# Mutating a minibinder against an AcrR family regulator

The target is an AcrR family transcriptional regulator from Actinomycetes.

Target sequence: MTDAPATPSRIERKRAQRVAELERAAARLFAQRGYDRTNFEDVAAELDLRGPSLYHYFSSKDDLLRRCLHSSSEEVLGRLRALADAPGPPAEVLRALFREQVLIEVRDFPEFAPLFLTMPVSVPEIRAIVLDVRRAHAAIFEDVAHRVVEGLAPDILRVRMSVVFGALAYVPEWYDPAGSLAPEALADELADTLLALFIAER

Starting minibinder: DDARDDALLERAKDARFRAFVRLIRFQEPELFRFERRIERRRRNGGGDDDFEEELVEHLERFARRQERAFARFPRRAARARRRH

Every structure here is computed, and every statement about binding is drawn from those models rather than from measurement.

## Step 1: F70→W

F70, on the binder's second helix, rests against target residues V163, G166 and A167. Changing it to tryptophan is predicted to weaken binding sharply, and the starting design remains the incumbent, or best design so far.

The variant has no reliable placement on the target. Glycine and alanine let a ring lie close to the target's backbone, and the larger indole may not fit that space.

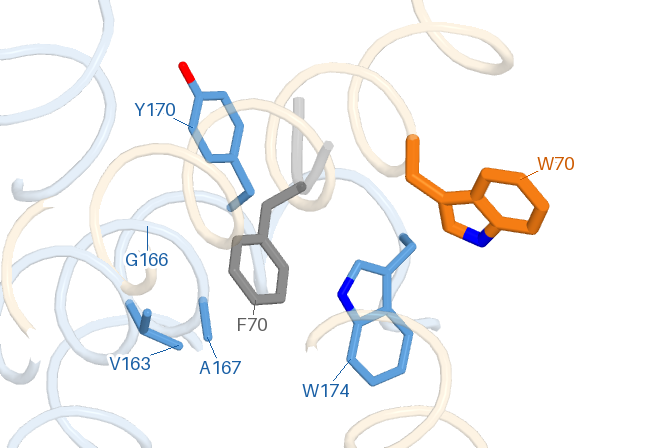
F70→W laid onto the earlier pose beside target V163, G166, A167, Y170 and W174, with the old side chain gray, the new one orange and the target's residues blue. Only one of the repeated predictions is pictured each time, with dashes for its possible hydrogen bonds; the description keeps to bonds found in a majority of the models.

## Step 2: E60→D

Also on the second helix, E60 has no lasting contact with the target. Shortening it to aspartate leaves predicted binding about the same, so the incumbent stays.

D60 finds no steady partner either. Keeping the charge at a position outside the interface probably changes little that the target can sense.

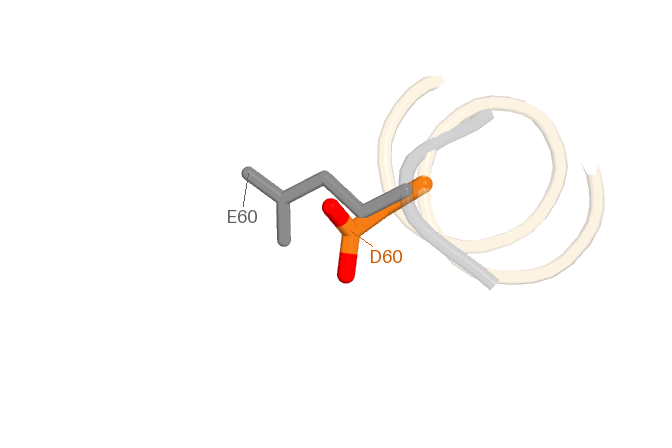
E60→D, with no target residue near enough to draw.

## Step 3: F20→Y and R25→E

Both mutations fall on the binder's first helix. F20 nestles among target A167, V171, W174 and L190, while R25 only grazes target T193. The double mutant is a far poorer predicted binder and is dropped.

Its position on the target is uncertain. One mutation adds a hydroxyl in a largely nonpolar site and the other reverses a charge, and this step cannot separate their effects.

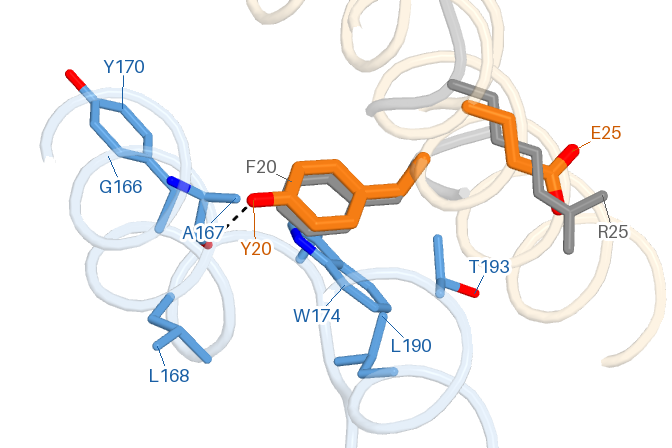
F20→Y and R25→E, with target G166, A167, L168, Y170, W174, L190 and T193.

## Step 4: V21→T and E67→Q

V21, on the first helix, brushes target L190 and T193. E67, on the second, lies against target Y170 and hydrogen-bonds to it. Together the mutations are predicted to weaken binding greatly, and neither is kept.

No dependable pose emerges. Both swaps roughly preserve shape, so added polarity at 21 or lost charge at 67 could be responsible.

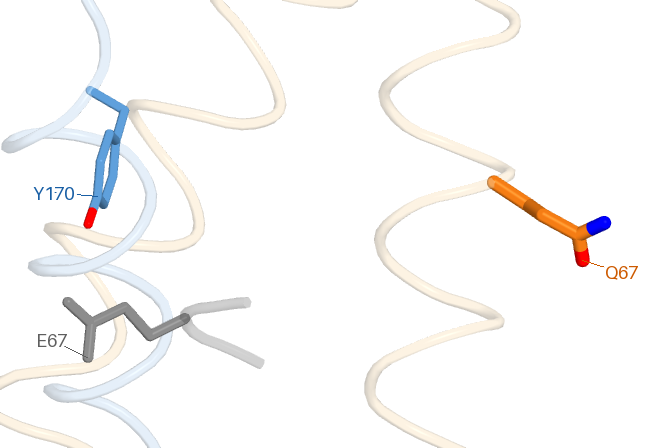
E67→Q laid onto the earlier pose, next to target Y170.

## Step 5: F17→W and E28→N

On the first helix, F17 is surrounded by target W174, L181, L186, E189 and L190, and E28 leans on target L197. This pair gives a much poorer predicted binder, leaving the incumbent in place.

The model cannot settle on a complex. Tryptophan may crowd the pocket around F17, or the shorter, neutral asparagine may be a poor substitute for E28.

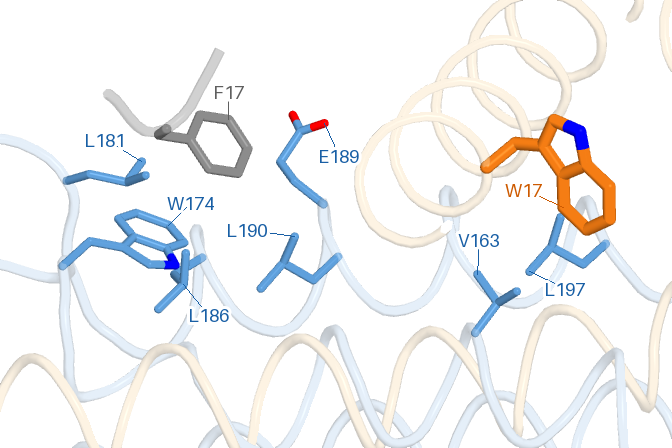
F17→W laid onto the earlier pose, with target V163, W174, L181, L186, E189, L190 and L197.

## Step 6: L31→A

L31 reaches from the first helix to target V159, R160 and V163. Trimming it to alanine is predicted to weaken binding severely, and the leucine stays.

The variant docks nowhere with confidence. One reading is that this particular design cannot spare the nonpolar contact that leucine supplies.

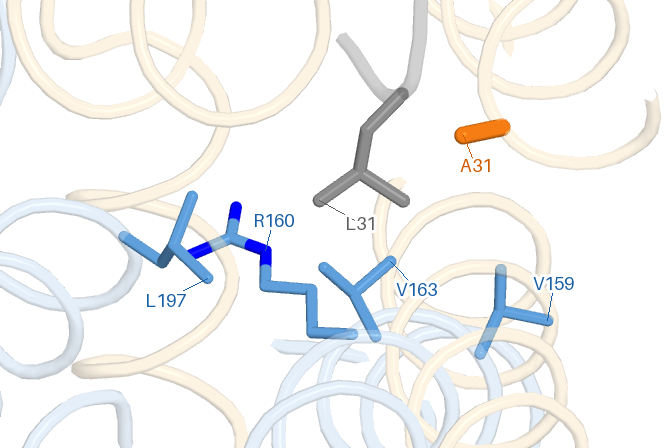
L31→A laid onto the earlier pose, with target V159, R160, V163 and L197.

## Step 7: F73→P

F73, late in the second helix, sits against target W174. With proline there, the design is a far poorer predicted binder and is set aside.

There is no trustworthy pose to inspect. Proline removes the aromatic ring and cannot donate a backbone hydrogen bond, so beside the binder's existing P74 it may also distort the helix.

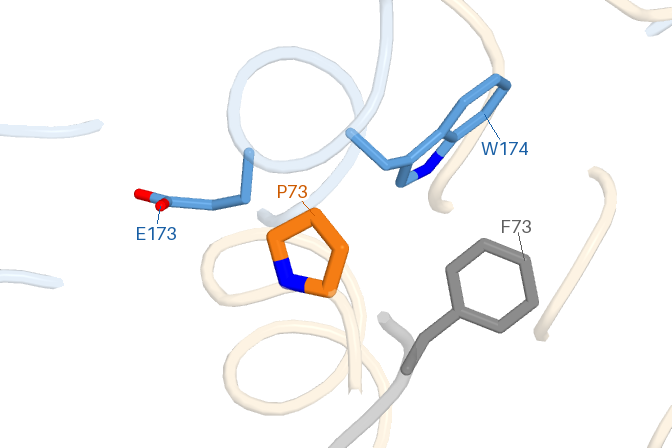
F73→P laid onto the earlier pose, near target E173 and W174.

## Step 8: F20→W

This mutation enlarges the binder ring that contacts target A167, V171, W174 and L190. It is predicted to weaken binding, and the incumbent holds.

W20 hydrogen-bonds to the backbone of target A167 and reaches T193 and L194, but loses V171. Elsewhere, binder I24, F51 and L55 pick up target L197, D155 and V159, respectively. Meanwhile binder F62 leaves target V159, Q66 leaves V163, and E67 loses its hydrogen bond to Y170. The bulky ring seems to be accommodated at the second helix's expense.

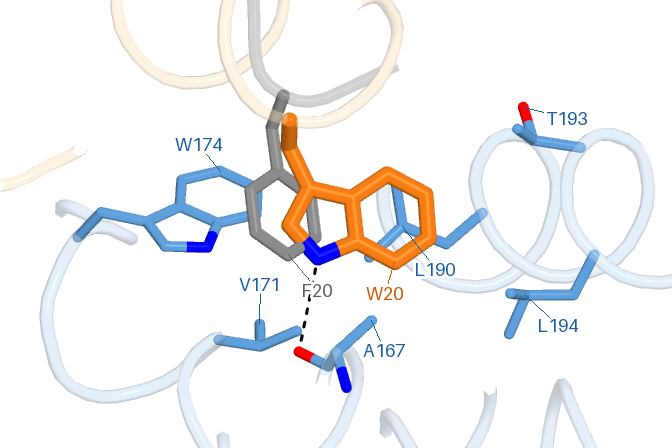
F20→W among target A167, V171, W174, L190, T193 and L194.

## Step 9: E28→D

Binder E28, which touches target L197, keeps its charge but loses a methylene. The result is a much poorer predicted binder, and it is discarded.

No convincing complex forms in the model. Aspartate has less reach and favors helices less than glutamate does. The same is true of the asparagine in step 5, so length or helix stability may matter here.

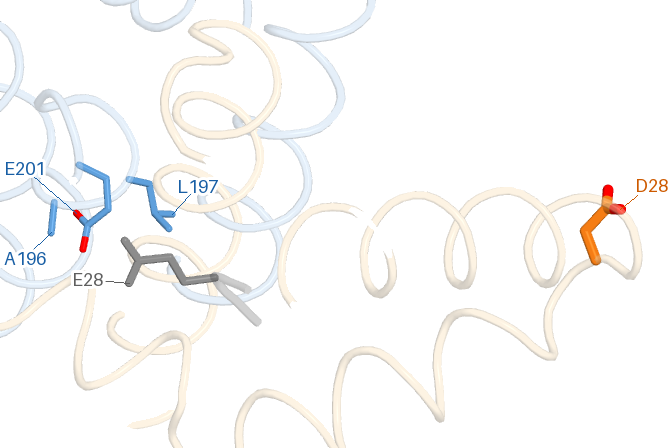
E28→D laid onto the earlier pose, with target A196, L197 and E201.

## Step 10: F34→Q and E35→V

Further along the first helix, F34 covers target V159, while E35 touches target I156 and forms a salt bridge with R160. Replacing both is predicted to weaken binding substantially, so both originals remain.

The pose becomes unreliable. The pair gives up an aromatic contact and a complementary charge at once, and either loss could explain the result.

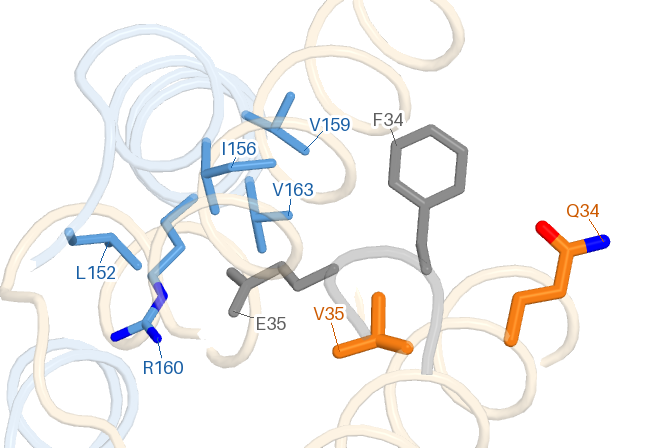
F34→Q and E35→V laid onto the earlier pose, with target L152, I156, V159, R160 and V163.

## Step 11: R42→N and A77→H

R42, near the end of the first helix, makes a salt bridge with target D155. A77, on the second, has no consistent target contact. The variant is a far poorer predicted binder and goes no further.

Its placement is in doubt. Losing the salt bridge is a plausible cause, since asparagine is short and neutral, but an effect of the histidine cannot be excluded.

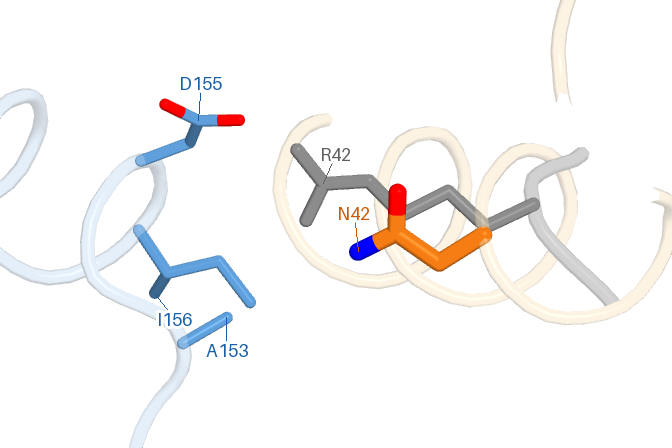
R42→N near target A153, D155 and I156.

## Step 12: F20→Y and P74→A

Binder F20 occupies the site lined by target A167, V171, W174 and L190, and P74, in the second helix, just skims target W174. This combination is a better predicted binder and becomes the incumbent.

Y20 hydrogen-bonds to the backbone of target A167 while staying against A167 and W174. A74 settles onto target Y170 and E173. Binder A77 and R81 now meet target W174, with R81 also hydrogen-bonding to its backbone.

Removing proline may let the second helix lie more evenly along the target, though the pair shares the credit. Tyrosine also appeared in step 3, so its value apparently depends on the accompanying mutation.

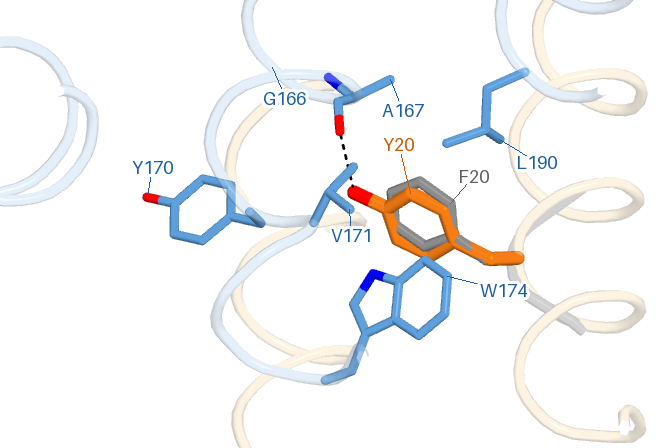
F20→Y with target G166, A167, Y170, V171, W174 and L190.

## Step 13: L31→A

In the new incumbent, L31 contacts target V159 and R160. Alanine here is predicted to strengthen binding, and it is carried forward with Y20 and A74.

A31 only grazes target V159 and V163. Binder E35 gains target V159, L55 gains D155, and F62 gains S162. In exchange, binder L59 leaves target V159, F70 leaves V163, and R81 loses its hydrogen bond to W174.

The same mutation had the opposite effect in step 6. Perhaps Y20 and A74 hold the binder well enough that a smaller side chain can let its neighbors resettle, although the contacts alone do not establish this.

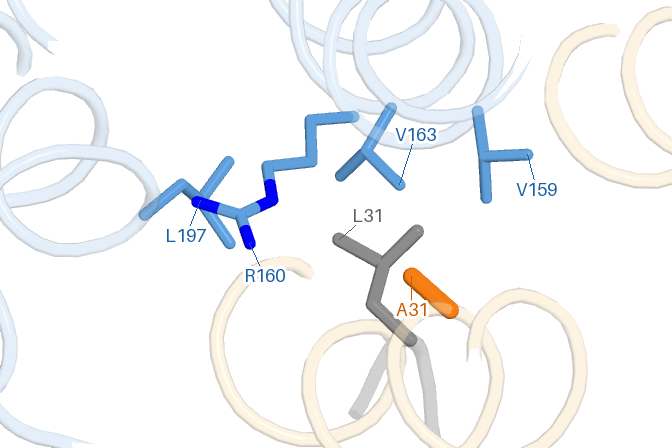
L31→A with target V159, R160, V163 and L197.

## Step 14: Y20→F

Binder Y20 lies against target A167 and W174 and hydrogen-bonds to the A167 backbone. Removing its hydroxyl is predicted to weaken binding markedly, so tyrosine is retained.

The binder shifts, and F20 has no steady target contact. This single change suggests that the hydroxyl helps fix the pose in this background. A hydrogen bond is evidently not sufficient, since W20 made one in step 8. Tyrosine may offer it at a more suitable size.

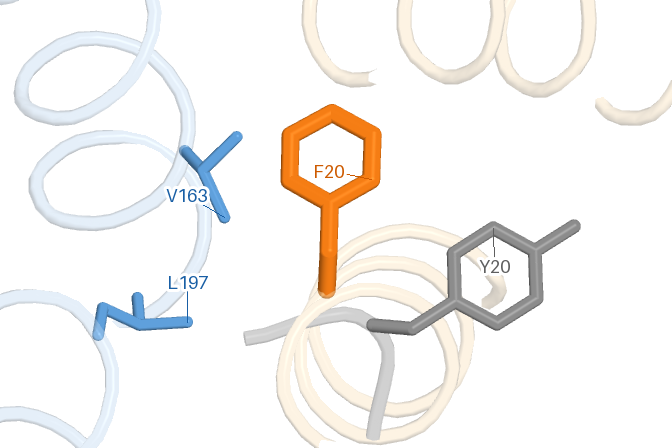
Y20→F with the old binder laid onto the new pose, showing target V163 and L197.

## Step 15: I24→W and Q66→Y

I24, on the first helix, fits against target A167, T193 and L194. Q66, on the second, meets target S162 and V163. Putting aromatic rings at both positions makes a much poorer predicted binder, and the incumbent is unchanged.

The model offers no firm pose. Either ring could overfill a space already occupied by a smaller side chain.

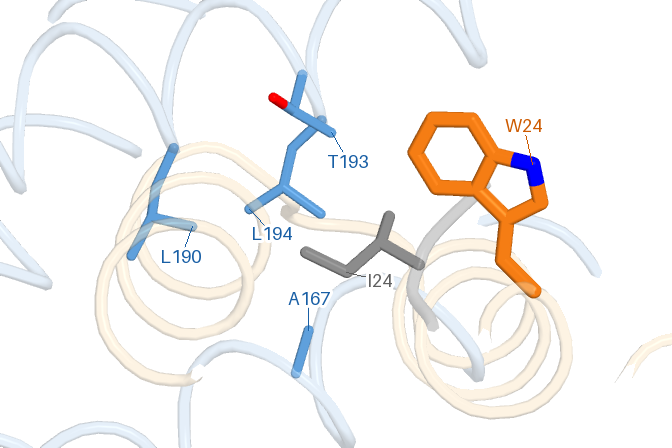
I24→W laid onto the earlier pose, with target A167, L190, T193 and L194.

## Step 16: E60→D

Binder E60 still lacks a regular partner on the target. Aspartate makes no appreciable difference to predicted binding and is not adopted.

This time D60 forms a salt bridge with target R158, and binder R81 regains its hydrogen bond to the target W174 backbone. Exposed polar contacts compete with water, which may be why these add so little.

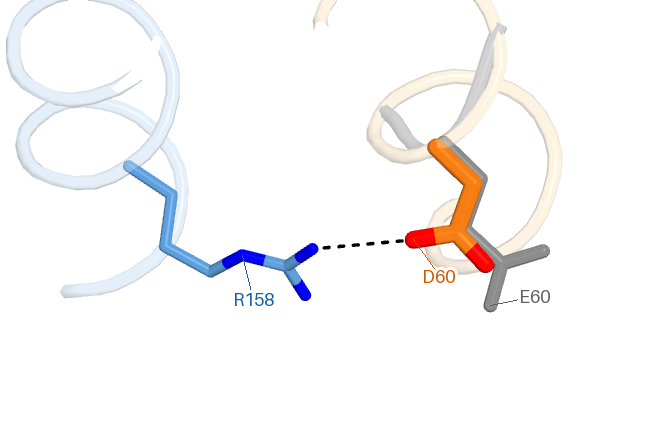
E60→D beside target R158.

## Step 17: A3→E

A3 sits at the start of the first helix, with no stable target contact. With glutamate, predicted binding is essentially unchanged, and the incumbent stays.

E3 also remains clear of the target. Binder E28 gains a salt bridge with target R202, and R81 hydrogen-bonds to the target W174 backbone, but neither change is readily explained by the mutation.

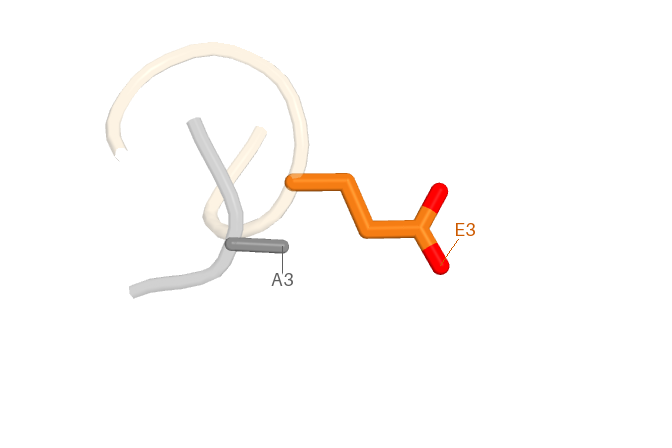
A3→E, with no target residue close enough to show.

## The resulting design

The best design comes from step 13 and carries F20→Y, L31→A and P74→A. It is a far better predicted binder than the start, with a confidently modelled interface.

Final sequence: DDARDDALLERAKDARFRAYVRLIRFQEPEAFRFERRIERRRRNGGGDDDFEEELVEHLERFARRQERAFARFARRAARARRRH

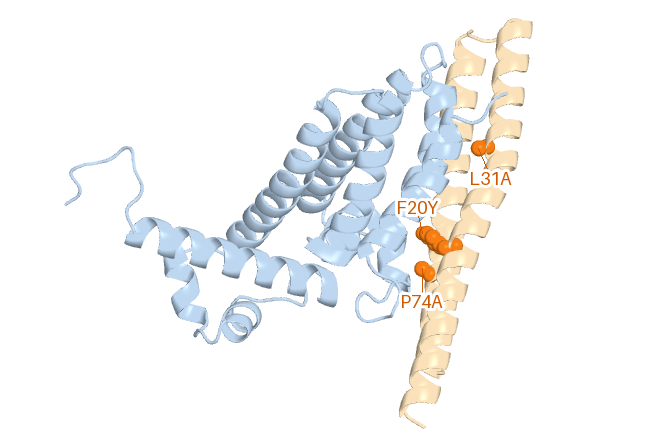
The final complex, with the target pale blue, the binder pale orange and the side chains that differ from the start as orange spheres.

## What this target wants from a binder

The predictions favor two helices covering a largely nonpolar surface. On the first, F17 fills the site around target W174, L181, L186 and L190, and I24 supplies a medium-sized aliphatic group against A167, T193 and L194. Between them, tyrosine at binder position 20 combines ring packing with a hydrogen bond to the target A167 backbone.

On the second helix, the models favor phenylalanine at 70, over target G166, A167 and Y170, and at 73, against W174. Alanine at binder position 74 accompanies closer contact with target Y170 and E173.

Toward the other end, binder F34 and F62 cover target V159, while E35 pairs with target R160 and R202, and R42 with D155. The case for keeping F17, I24, F34, E35 and R42 rests on their contacts and on double mutants, so their individual importance is less certain. Binder position 28 prefers glutamate to shorter side chains, and alanine at 31 is favored only in the design already carrying Y20 and A74.

The predictions argue against tryptophan at binder positions 20 and 70, and possibly at 17 and 24. They also disfavor proline at 73 and give little reward to the acidic substitutions at 3 and 60.